# Shaping a minibinder against an RsbRD N-terminal domain

Our starting design was a 75-residue, three-helix minibinder that laid its middle helix across the target, with the outer helices touching on either side. That target was an RsbT co-antagonist protein RsbRD N-terminal domain-containing protein from Desulfonatronum.

Target sequence: MTNDIIELLKENRSMLVERWTEATLRTYPSESARFYSKEKDQFLNPVGHAMGKGLSEIFDAMLAGLDVQQIRPMLDSMVRIRAVQGFAPSNSLAFLLFIKKIIRDELGAEIQSKGLEKQLAAFEERVDGVLLVAFDVYAQCRQTLSDIKNSEFINRHTQLLKRANLMSEETRLS

Starting binder: DDDAEEAADELEELLDLADDGDDEYSGFLAEMIALYGGILYRAFKSDDDDDSPSARRRRRLFDRARRFWDDYENR

A model of the two together, with the target as the first chain:
Amino acid sequence: MTNDIIELLKENRSMLVERWTEATLRTYPSESARFYSKEKDQFLNPVGHAMGKGLSEIFDAMLAGLDVQQIRPMLDSMVRIRAVQGFAPSNSLAFLLFIKKIIRDELGAEIQSKGLEKQLAAFEERVDGVLLVAFDVYAQCRQTLSDIKNSEFINRHTQLLKRANLMSEETRLS
Amino acid sequence: DDDAEEAADELEELLDLADDGDDEYSGFLAEMIALYGGILYRAFKSDDDDDSPSARRRRRLFDRARRFWDDYENR
């Protein structure tokens, strides 16, 4: 008996998460997508591991009504991977929106017959909230990458300045 | 394989950064190292008899990357 959207989504969880993961991995070229779908070693395939685990956790968190602070850590690995791979922000994060179309494609007729359209729209607003938090995570990942490279540059220059300490102090006085 | 050579260059830079020992970024570096290691692994599967200096370099970099990952996982 499914008179609310959350119970309907729970009944279809495995299929929805599987479709979401497949759609996400298909954003990669065909050969990579096949490898990411099959390889189980986490070192050899961090992409497949992160997407399978992360999308499952986020789907369950949205069903449970967790707030954005509780969901943020579940995004870390997926978004970091996309940021490192050099995808533009929109291409990096659009996969989070795929679940909206997947739900409507797979369950749209049942949602309509049960009059659940307003409840679905409310659930879809949670997906939008996840996307906004994912953008924050993406920006942090890009900043962290920049900090790593700048830290090596700054360290090298700081050591040079320390070796020339006397010259640096004389330059300051002039 | 241009992708394999580009991945080897990036992986070497990342491993050199990791050798400098800043724990603050170790999780971020571990994921990046694994991503580029995976590219090299797929190149090995398509390149069965290459014993050139470039191929030996890529194998050494992959082995360094696997050791870094295994050490990170055991923390």
């Amino acid at each position: 008996m499914t008179n609310d959207i959350i119970e309907l989504l729970k009944e279809n969880r495995s299929m929805l998460v599987e479709r979401w993961t497949e759609a996400t991995l298909r954003t990669y070229p065909s050969e990579s997508a096949r490898f990411y779908s099959k390889e189980k070693d986490q070192f050899l395939n961090p992409v497949g591991h992160a997407m399978g685990k992360g999308l499952s956790e986020i789907f369950d968190a949205m069903l449970a009504g967790l707030d954005v602070q509780q969901i943020r850590p579940m995004l870390d690995s997926m978004v970091r991977i996309r940021a490192v791979q050099g995808f533009a922000p929109s291409n990096s994060l659009a996969f989070l929106l795929f679940i909206k179309k997947i739900i409507r494609d797979e369950l749209g007729a049942e949602i309509q017959s049960k009059g659940l359209e307003k409840q679905l729209a409310a659930f879809e607003e949670r997906v939008d909230g996840v996307l906004l938090v994912a953008f924050d995570v993406y920006a942090q990942c890009r900043q962290t990458l920049s900090d790593i490279k700048n830290s090596e540059f700054i360290n090298r220059h700081t050591q040079l300045l320390k070796r020339a300490n006397l010259m640096s102090e004389e330059t300051r006085l002039s | 394989d241009d992708d394999a050579e580009e991945a080897a260059d990036e992986l070497e830079e990342l491993l050199d950064l990791a050798d400098d020992g800043d724990d603050e970024y170790s999780g971020f570096l571990a994921e990046m190292i694994a991503l580029y290691g995976g590219i090299l692994y797929r190149a090995f599967k398509s390149d069965d008899d290459d014993d050139s200096p470039s191929a030996r370099r890529r194998r050494r970099l992959f082995d360094r990357a696997r050791r870094f990952w295994d050490d990170y996982e055991n923390r």

All the structures and binding effects here came from computation, and none has been tested experimentally.

On the binder's middle helix, F28 sat among target R80, C141, T144, L145 and I148, while E31 formed a salt bridge with target R80. Binder A34, F62, A65, R66 and W69 gathered around target F43. On the first helix, E13 paired with target K149.

Every substitution below was in the binder, and each design was compared with the baseline, the best design up to that point.

## 1. Y25F+L35Q

With Y25F+L35Q in place, the binder was predicted to bind worse. Binder Y25 had rested against target T144 and I148, and L35 against target P46 and V84. The variant could not be placed reliably. A polar glutamine may have suited that greasy patch poorly, though the lost tyrosine hydroxyl could also have mattered. The starting design remained the baseline.

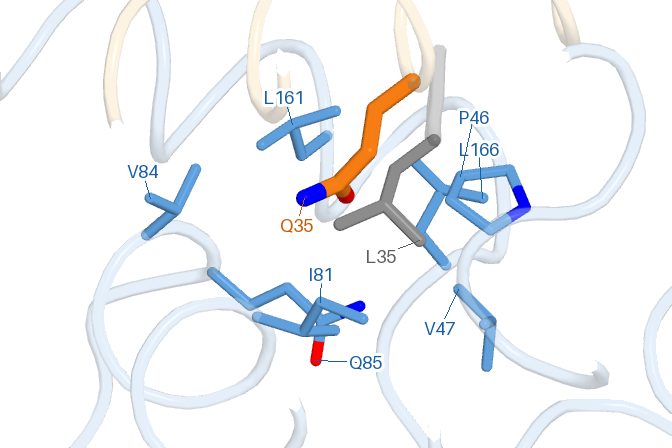
L35Q near target P46, V84 and Q85, with the old side chain in gray, the new one in orange and target residues in blue. Only one of the repeated predictions is pictured each time, with dashes for its possible hydrogen bonds; a bond that most other predictions lack is treated as absent in the text.

## 2. E31Y+G37A

The models suggested that E31Y+G37A strengthened binding. Binder Y31 gave up the salt bridge to target R80, but still packed against it, still hydrogen-bonded to target S77, and now reached target P46 and I81. Binder A37 settled against target F43, which glycine had only grazed. Both added nonpolar contact, so either could have helped. This became the baseline.

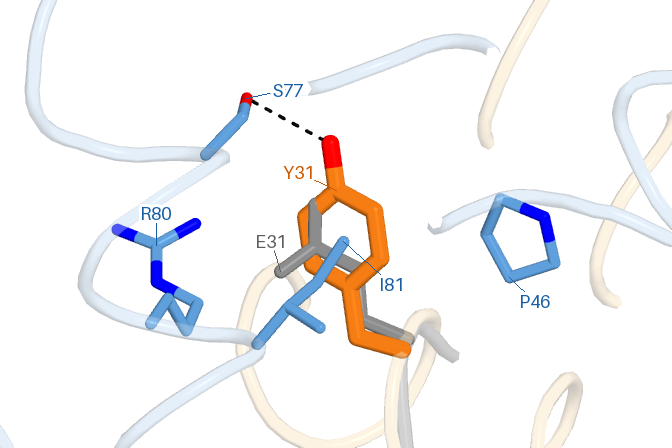
E31Y beside target P46, S77, R80 and I81.

## 3. F28G+A65V+Y72D

For predicted binding, F28G+A65V+Y72D was highly detrimental, and no dependable pose emerged. Glycine removed the binder ring that had filled the hollow between target R80, V84 and L145, a likely cost. But valine also added bulk beside target F43, and aspartate replaced a tyrosine that had brushed target R80, so the blame could not be assigned. The baseline stood.

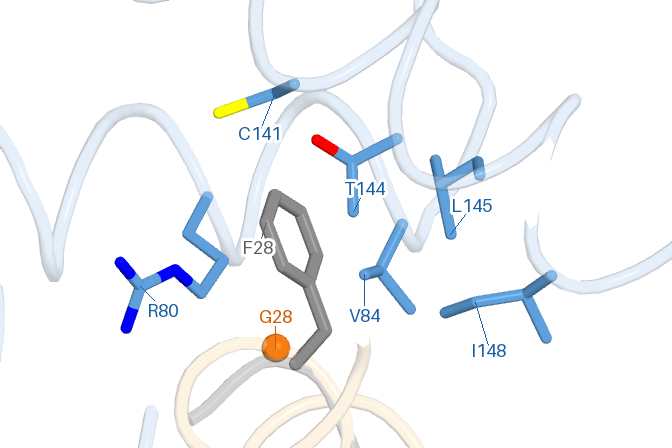
F28G, with the variant laid onto the earlier design's pose, among target R80, V84, C141, T144, L145 and I148.

## 4. Y31W+L35V

Here's what Y31W+L35V did: it sharply lowered predicted affinity. The binder's position became uncertain, leaving only the old contacts to reason from. Tryptophan lacks the hydroxyl that binder Y31 could offer target S77, and may have been too bulky there. Valine, shorter than L35 and less comfortable in a helix, may have struggled to reach target V84. Neither was kept.

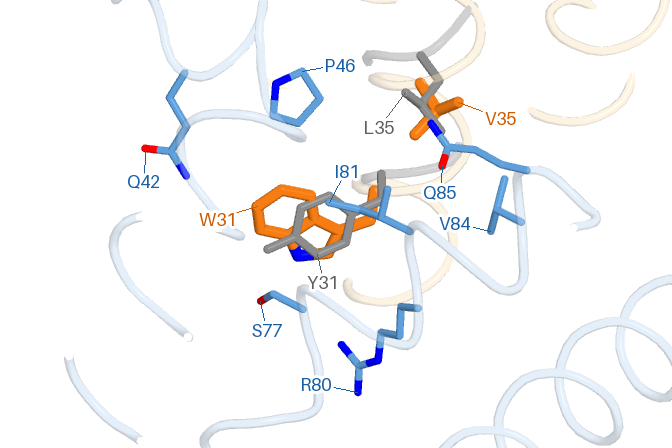
Y31W+L35V with target P46, S77, R80, I81 and V84.

## 5. Y25R+F28L

After Y25R+F28L, the complex was expected to form about as readily as before. Binder R25 kept target I148 but lost T144, while L28 held all of phenylalanine's partners except I148. Elsewhere, binder E10 and I39 gained packing, R42 bonded to the backbone of target A164, and E13 lost a salt bridge to target R156. An aromatic ring seemed dispensable at both positions, but the baseline did not change.

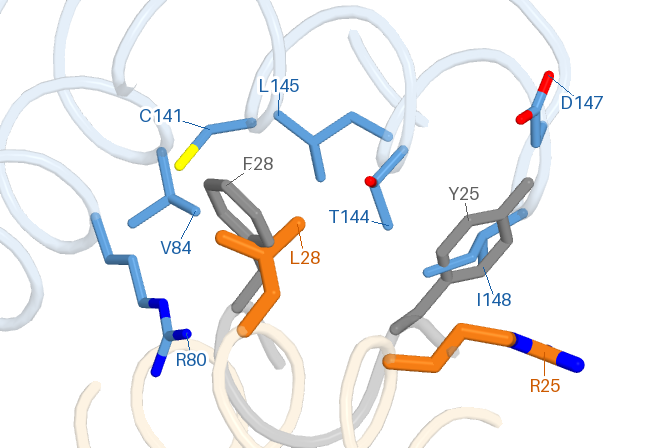
Y25R+F28L near target R80, C141, T144, L145 and I148.

## 6. D20E+R66S

Carrying D20E+R66S, the binder bound worse in the prediction. Binder D20 had hardly met target N155, whereas the longer glutamate brought its negative charge close to target E152. Binder S66 still touched target F43 but lost the salt bridge to target D41. A new repulsion and a lost attraction were both plausible causes, and the pair was dropped.

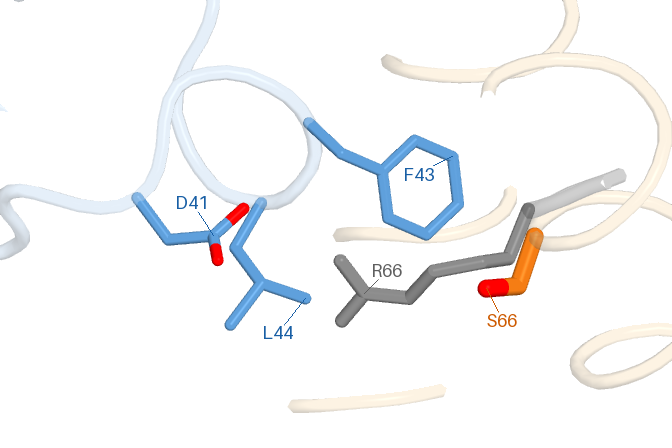
R66S beside target D41, F43 and L44.

## 7. Y31K+A37V

The computed verdict was that Y31K+A37V greatly weakened binding, with no trustworthy arrangement of the complex. Lysine replaced the binder's well-packed tyrosine with a positive charge that would lie near target R80. Valine put a branched side chain where alanine had fitted against target F43. Repulsion, crowding or both may have been responsible. The baseline held.

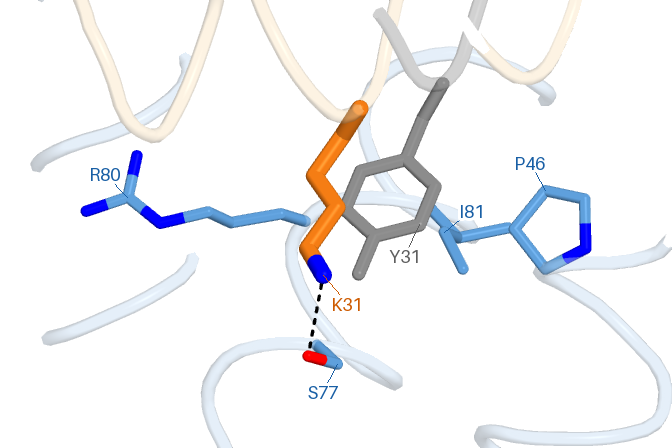
Y31K among target P46, S77, R80 and I81.

## 8. Y25W+A34W

As far as modeled binding went, Y25W+A34W was severely harmful. Binder A34 had been tucked against target F43 and P46, where tryptophan probably had no room. The larger ring at binder position 25, by target T144 and I148, may have contributed too. Without a credible pose, that remained an inference, and neither was carried forward.

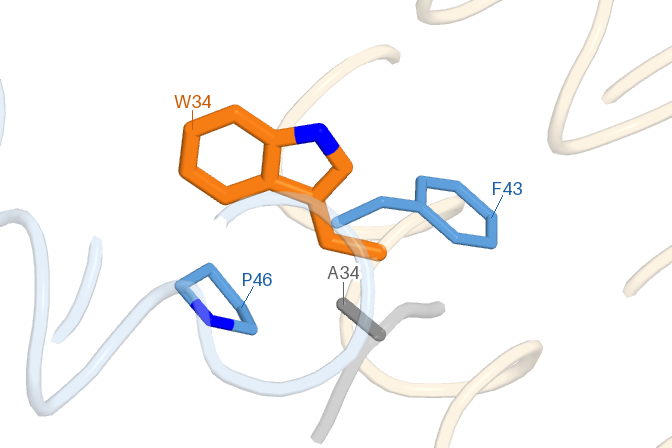
A34W next to target F43 and P46.

## 9. Y25E+F28L+A65G

The effect of Y25E+F28L+A65G was to raise predicted affinity. Yet binder E25 retained only target I148, L28 packed against target R80, C141 and T144 while losing V84, L145 and I148, and G65 scarcely reached target F43. These thinner contacts did not explain the gain. Design 5 also contained F28L and came out level, hinting that E25, G65 or the combination mattered. All three entered the baseline.

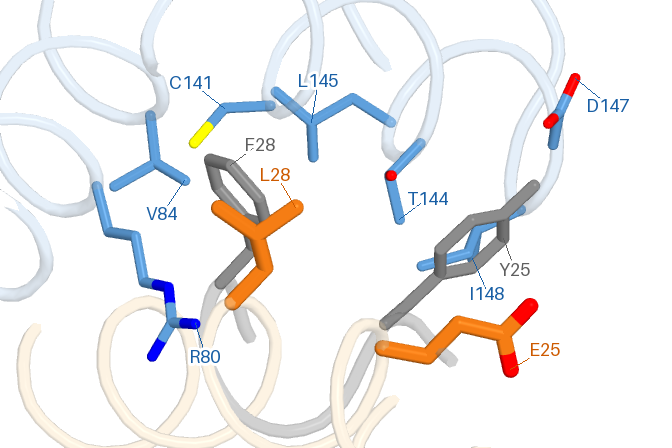
Y25E+F28L near target R80, C141, T144, D147 and I148.

## 10. E6W+E13R

Once the binder took on E6W+E13R, its complex was predicted to form less readily. Binder E6 had packed on target L160 and paired with target R163, but tryptophan found no lasting partner. Binder R13 exchanged glutamate's salt bridge to target K149 for one to target E152. Since that charge reversal was compensated, position 6 seemed the likelier source of the loss. We stayed with design 9.

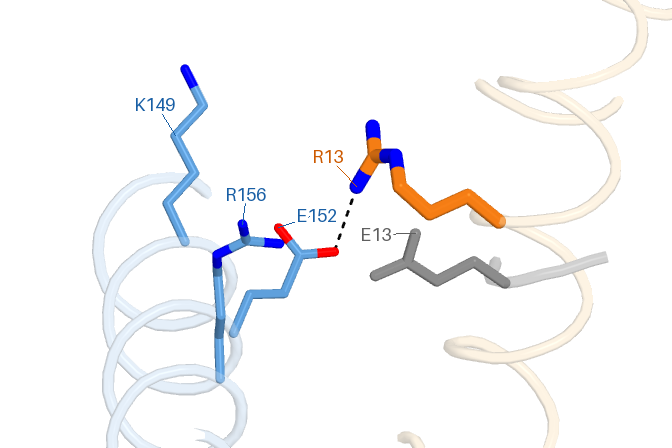
E13R with target K149, E152 and R156.

## 11. L17N+E24R+A37M

With L17N+E24R+A37M, the binder was expected to bind far worse. Binder N17 largely lost leucine's packing against target K149. Binder R24 made no steady contact, where glutamate had hydrogen-bonded to target Q140 and T144. Binder M37 still met target F43, but M32 lost target L145 and W69 lost target Q42. The interface apparently loosened in several places, and the baseline was retained.

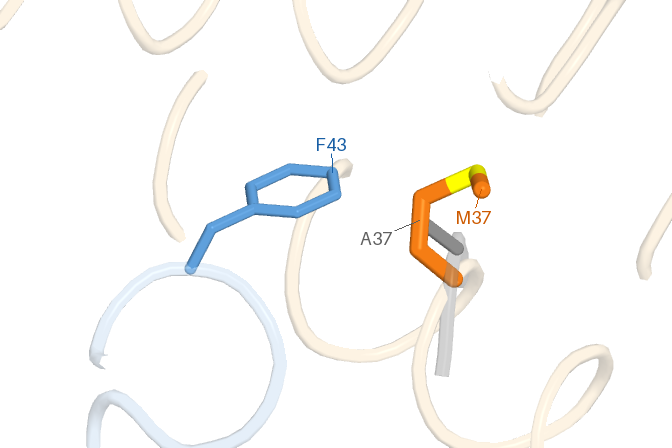
A37M beside target F43.

## 12. I33Y+R42T+R66M

Modeling indicated that I33Y+R42T+R66M weakened binding drastically, and it gave no convincing placement. Binder R42 had hydrogen-bonded to the backbone of target A164, probably beyond a threonine's reach. Methionine could not reproduce the salt bridge from binder R66 to target D41, and tyrosine added bulk where I33 had just skimmed target F43. Any of these could have contributed, and none was adopted.

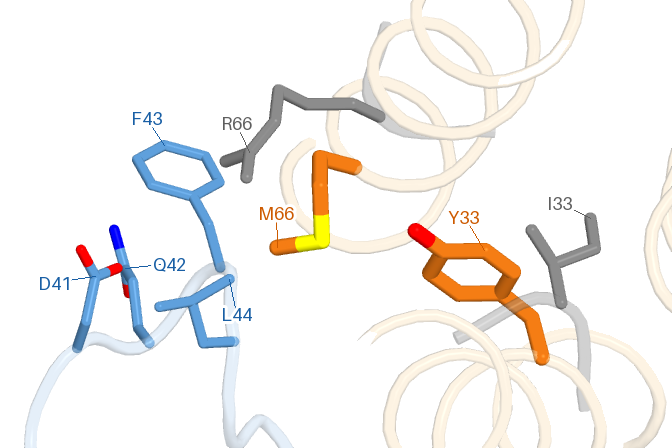
I33Y+R66M near target D41, Q42, F43 and L44.

## 13. E10V+A30V

For binding to the target, E10V+A30V was predicted to be beneficial. Binder V10 gave up a salt bridge to target R156 but kept packing on target F153, now joined by binder E13 and L14. Binder Y36 gained a hydrogen bond to the backbone of target H157, while M32 lost target L145. Position 30 had no steady target contact either way. A more nonpolar surface against target F153 may have helped, though V30 could have acted through the fold. This became the baseline.

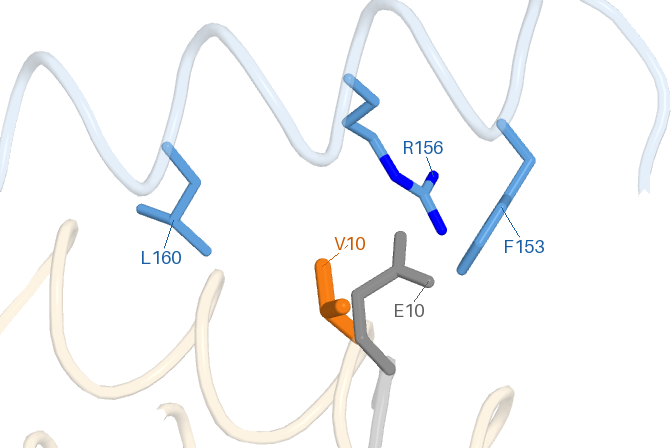
E10V with target F153, R156 and L160.

## 14. S46R+E73M

What S46R+E73M did was increase computed affinity. Neither new side chain touched the target consistently, and of the old ones only binder E73 had brushed it, at target Q42. Binder I39 did gain packing against target L160. The direct contacts offered no explanation, so the effect may have been indirect. Both substitutions joined the baseline.

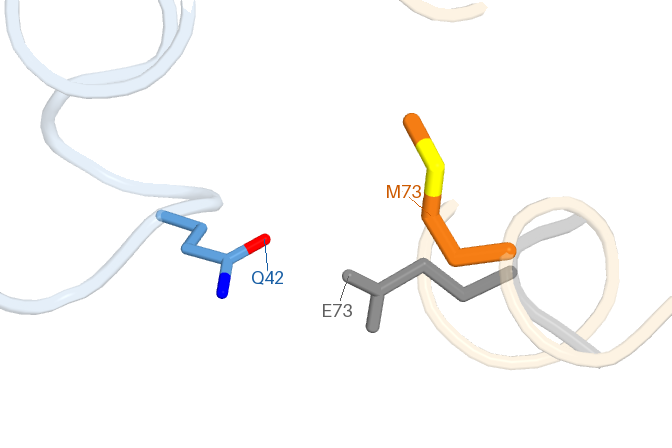
E73M near target Q42.

## 15. L28N+F62H

On receiving L28N+F62H, the binder was predicted to form its complex much less readily. Binder N28 hydrogen-bonded to target R80 and touched L145, but lost leucine's packing on target R80, C141 and T144. Binder H62 kept target F43 and L44, though with a more polar ring. Binder L17 and I39 also lost packing. Putting polar groups into nonpolar contacts probably cost more than the new bond returned. The baseline stayed.

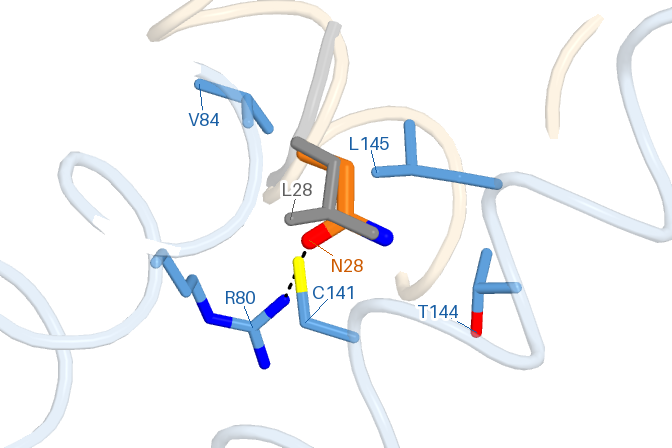
L28N among target R80, V84, C141, T144 and L145.

## 16. R58A+F68I

With R58A+F68I in place, the binder was modeled as binding worse. Neither position held a steady target contact before or after. Elsewhere, binder I33 gained target F43 and Y72 bonded to target R80, while L17 lost target I148 and I39 lost target L160. The binder's helices may have shifted, but the contacts left the cause unclear. The pair was not kept.

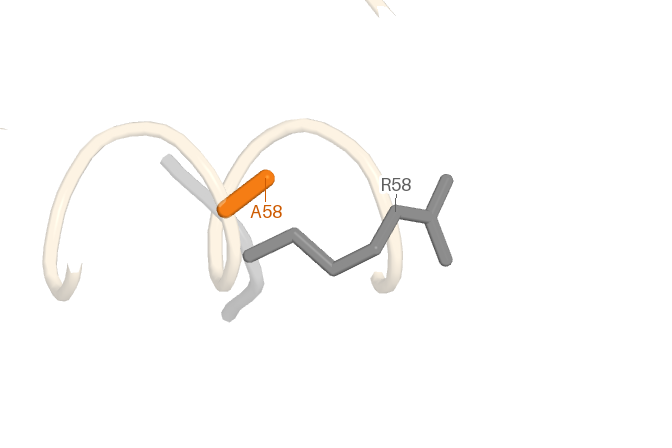
R58A, with no target residue close enough to be drawn.

## What the target wanted

Design 14 was the best overall, with a confidently modeled interface and far better predicted binding than the start. It carried E10V+Y25E+F28L+A30V+E31Y+G37A+S46R+A65G+E73M.

Final binder: DDDAEEAADVLEELLDLADDGDDEESGLLVYMIALYAGILYRAFKRDDDDDSPSARRRRRLFDRGRRFWDDYMNR

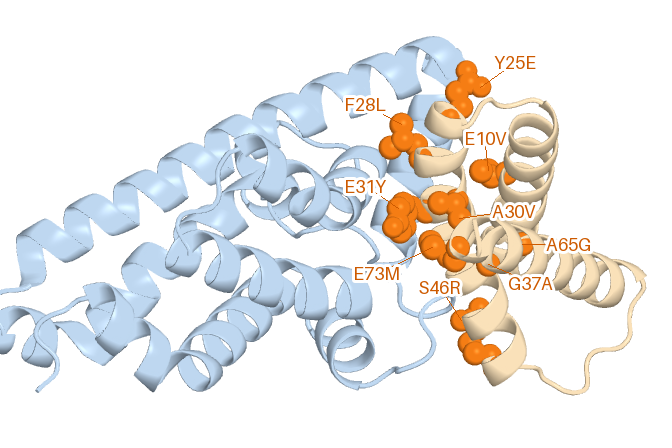
The final complex, with the target in pale blue, the binder in pale orange and side chains that differ from the start as orange spheres.

Because substitutions always came in groups, these preferences remained inferences. At the center, the predictions favored leucine or phenylalanine at binder position 28, against target C141, T144 and L145, and tyrosine at 31, packing around target R80 and bonding to S77. They favored keeping leucine at binder 35, near target Q85 and L161.

Around target F43, they favored alanine at binder 34 and 37 and a small residue at 65, with the larger F62 and W69 alongside. Against target F153, they favored nonpolar binder V10 and L14, with L17 reaching target I148 and I39 covering target L160. Polar anchors completed the interface: binder E6 to target R163, E24 to target Q140 and T144, Y36 to target H157, R42 to the backbone of target A164, and R66 to target D41.

The predictions argued against glycine or asparagine at binder 28, lysine or tryptophan at 31, extra bulk at 34 and 37, like charges brought together, and removing the anchors at 6, 24, 42 and 66.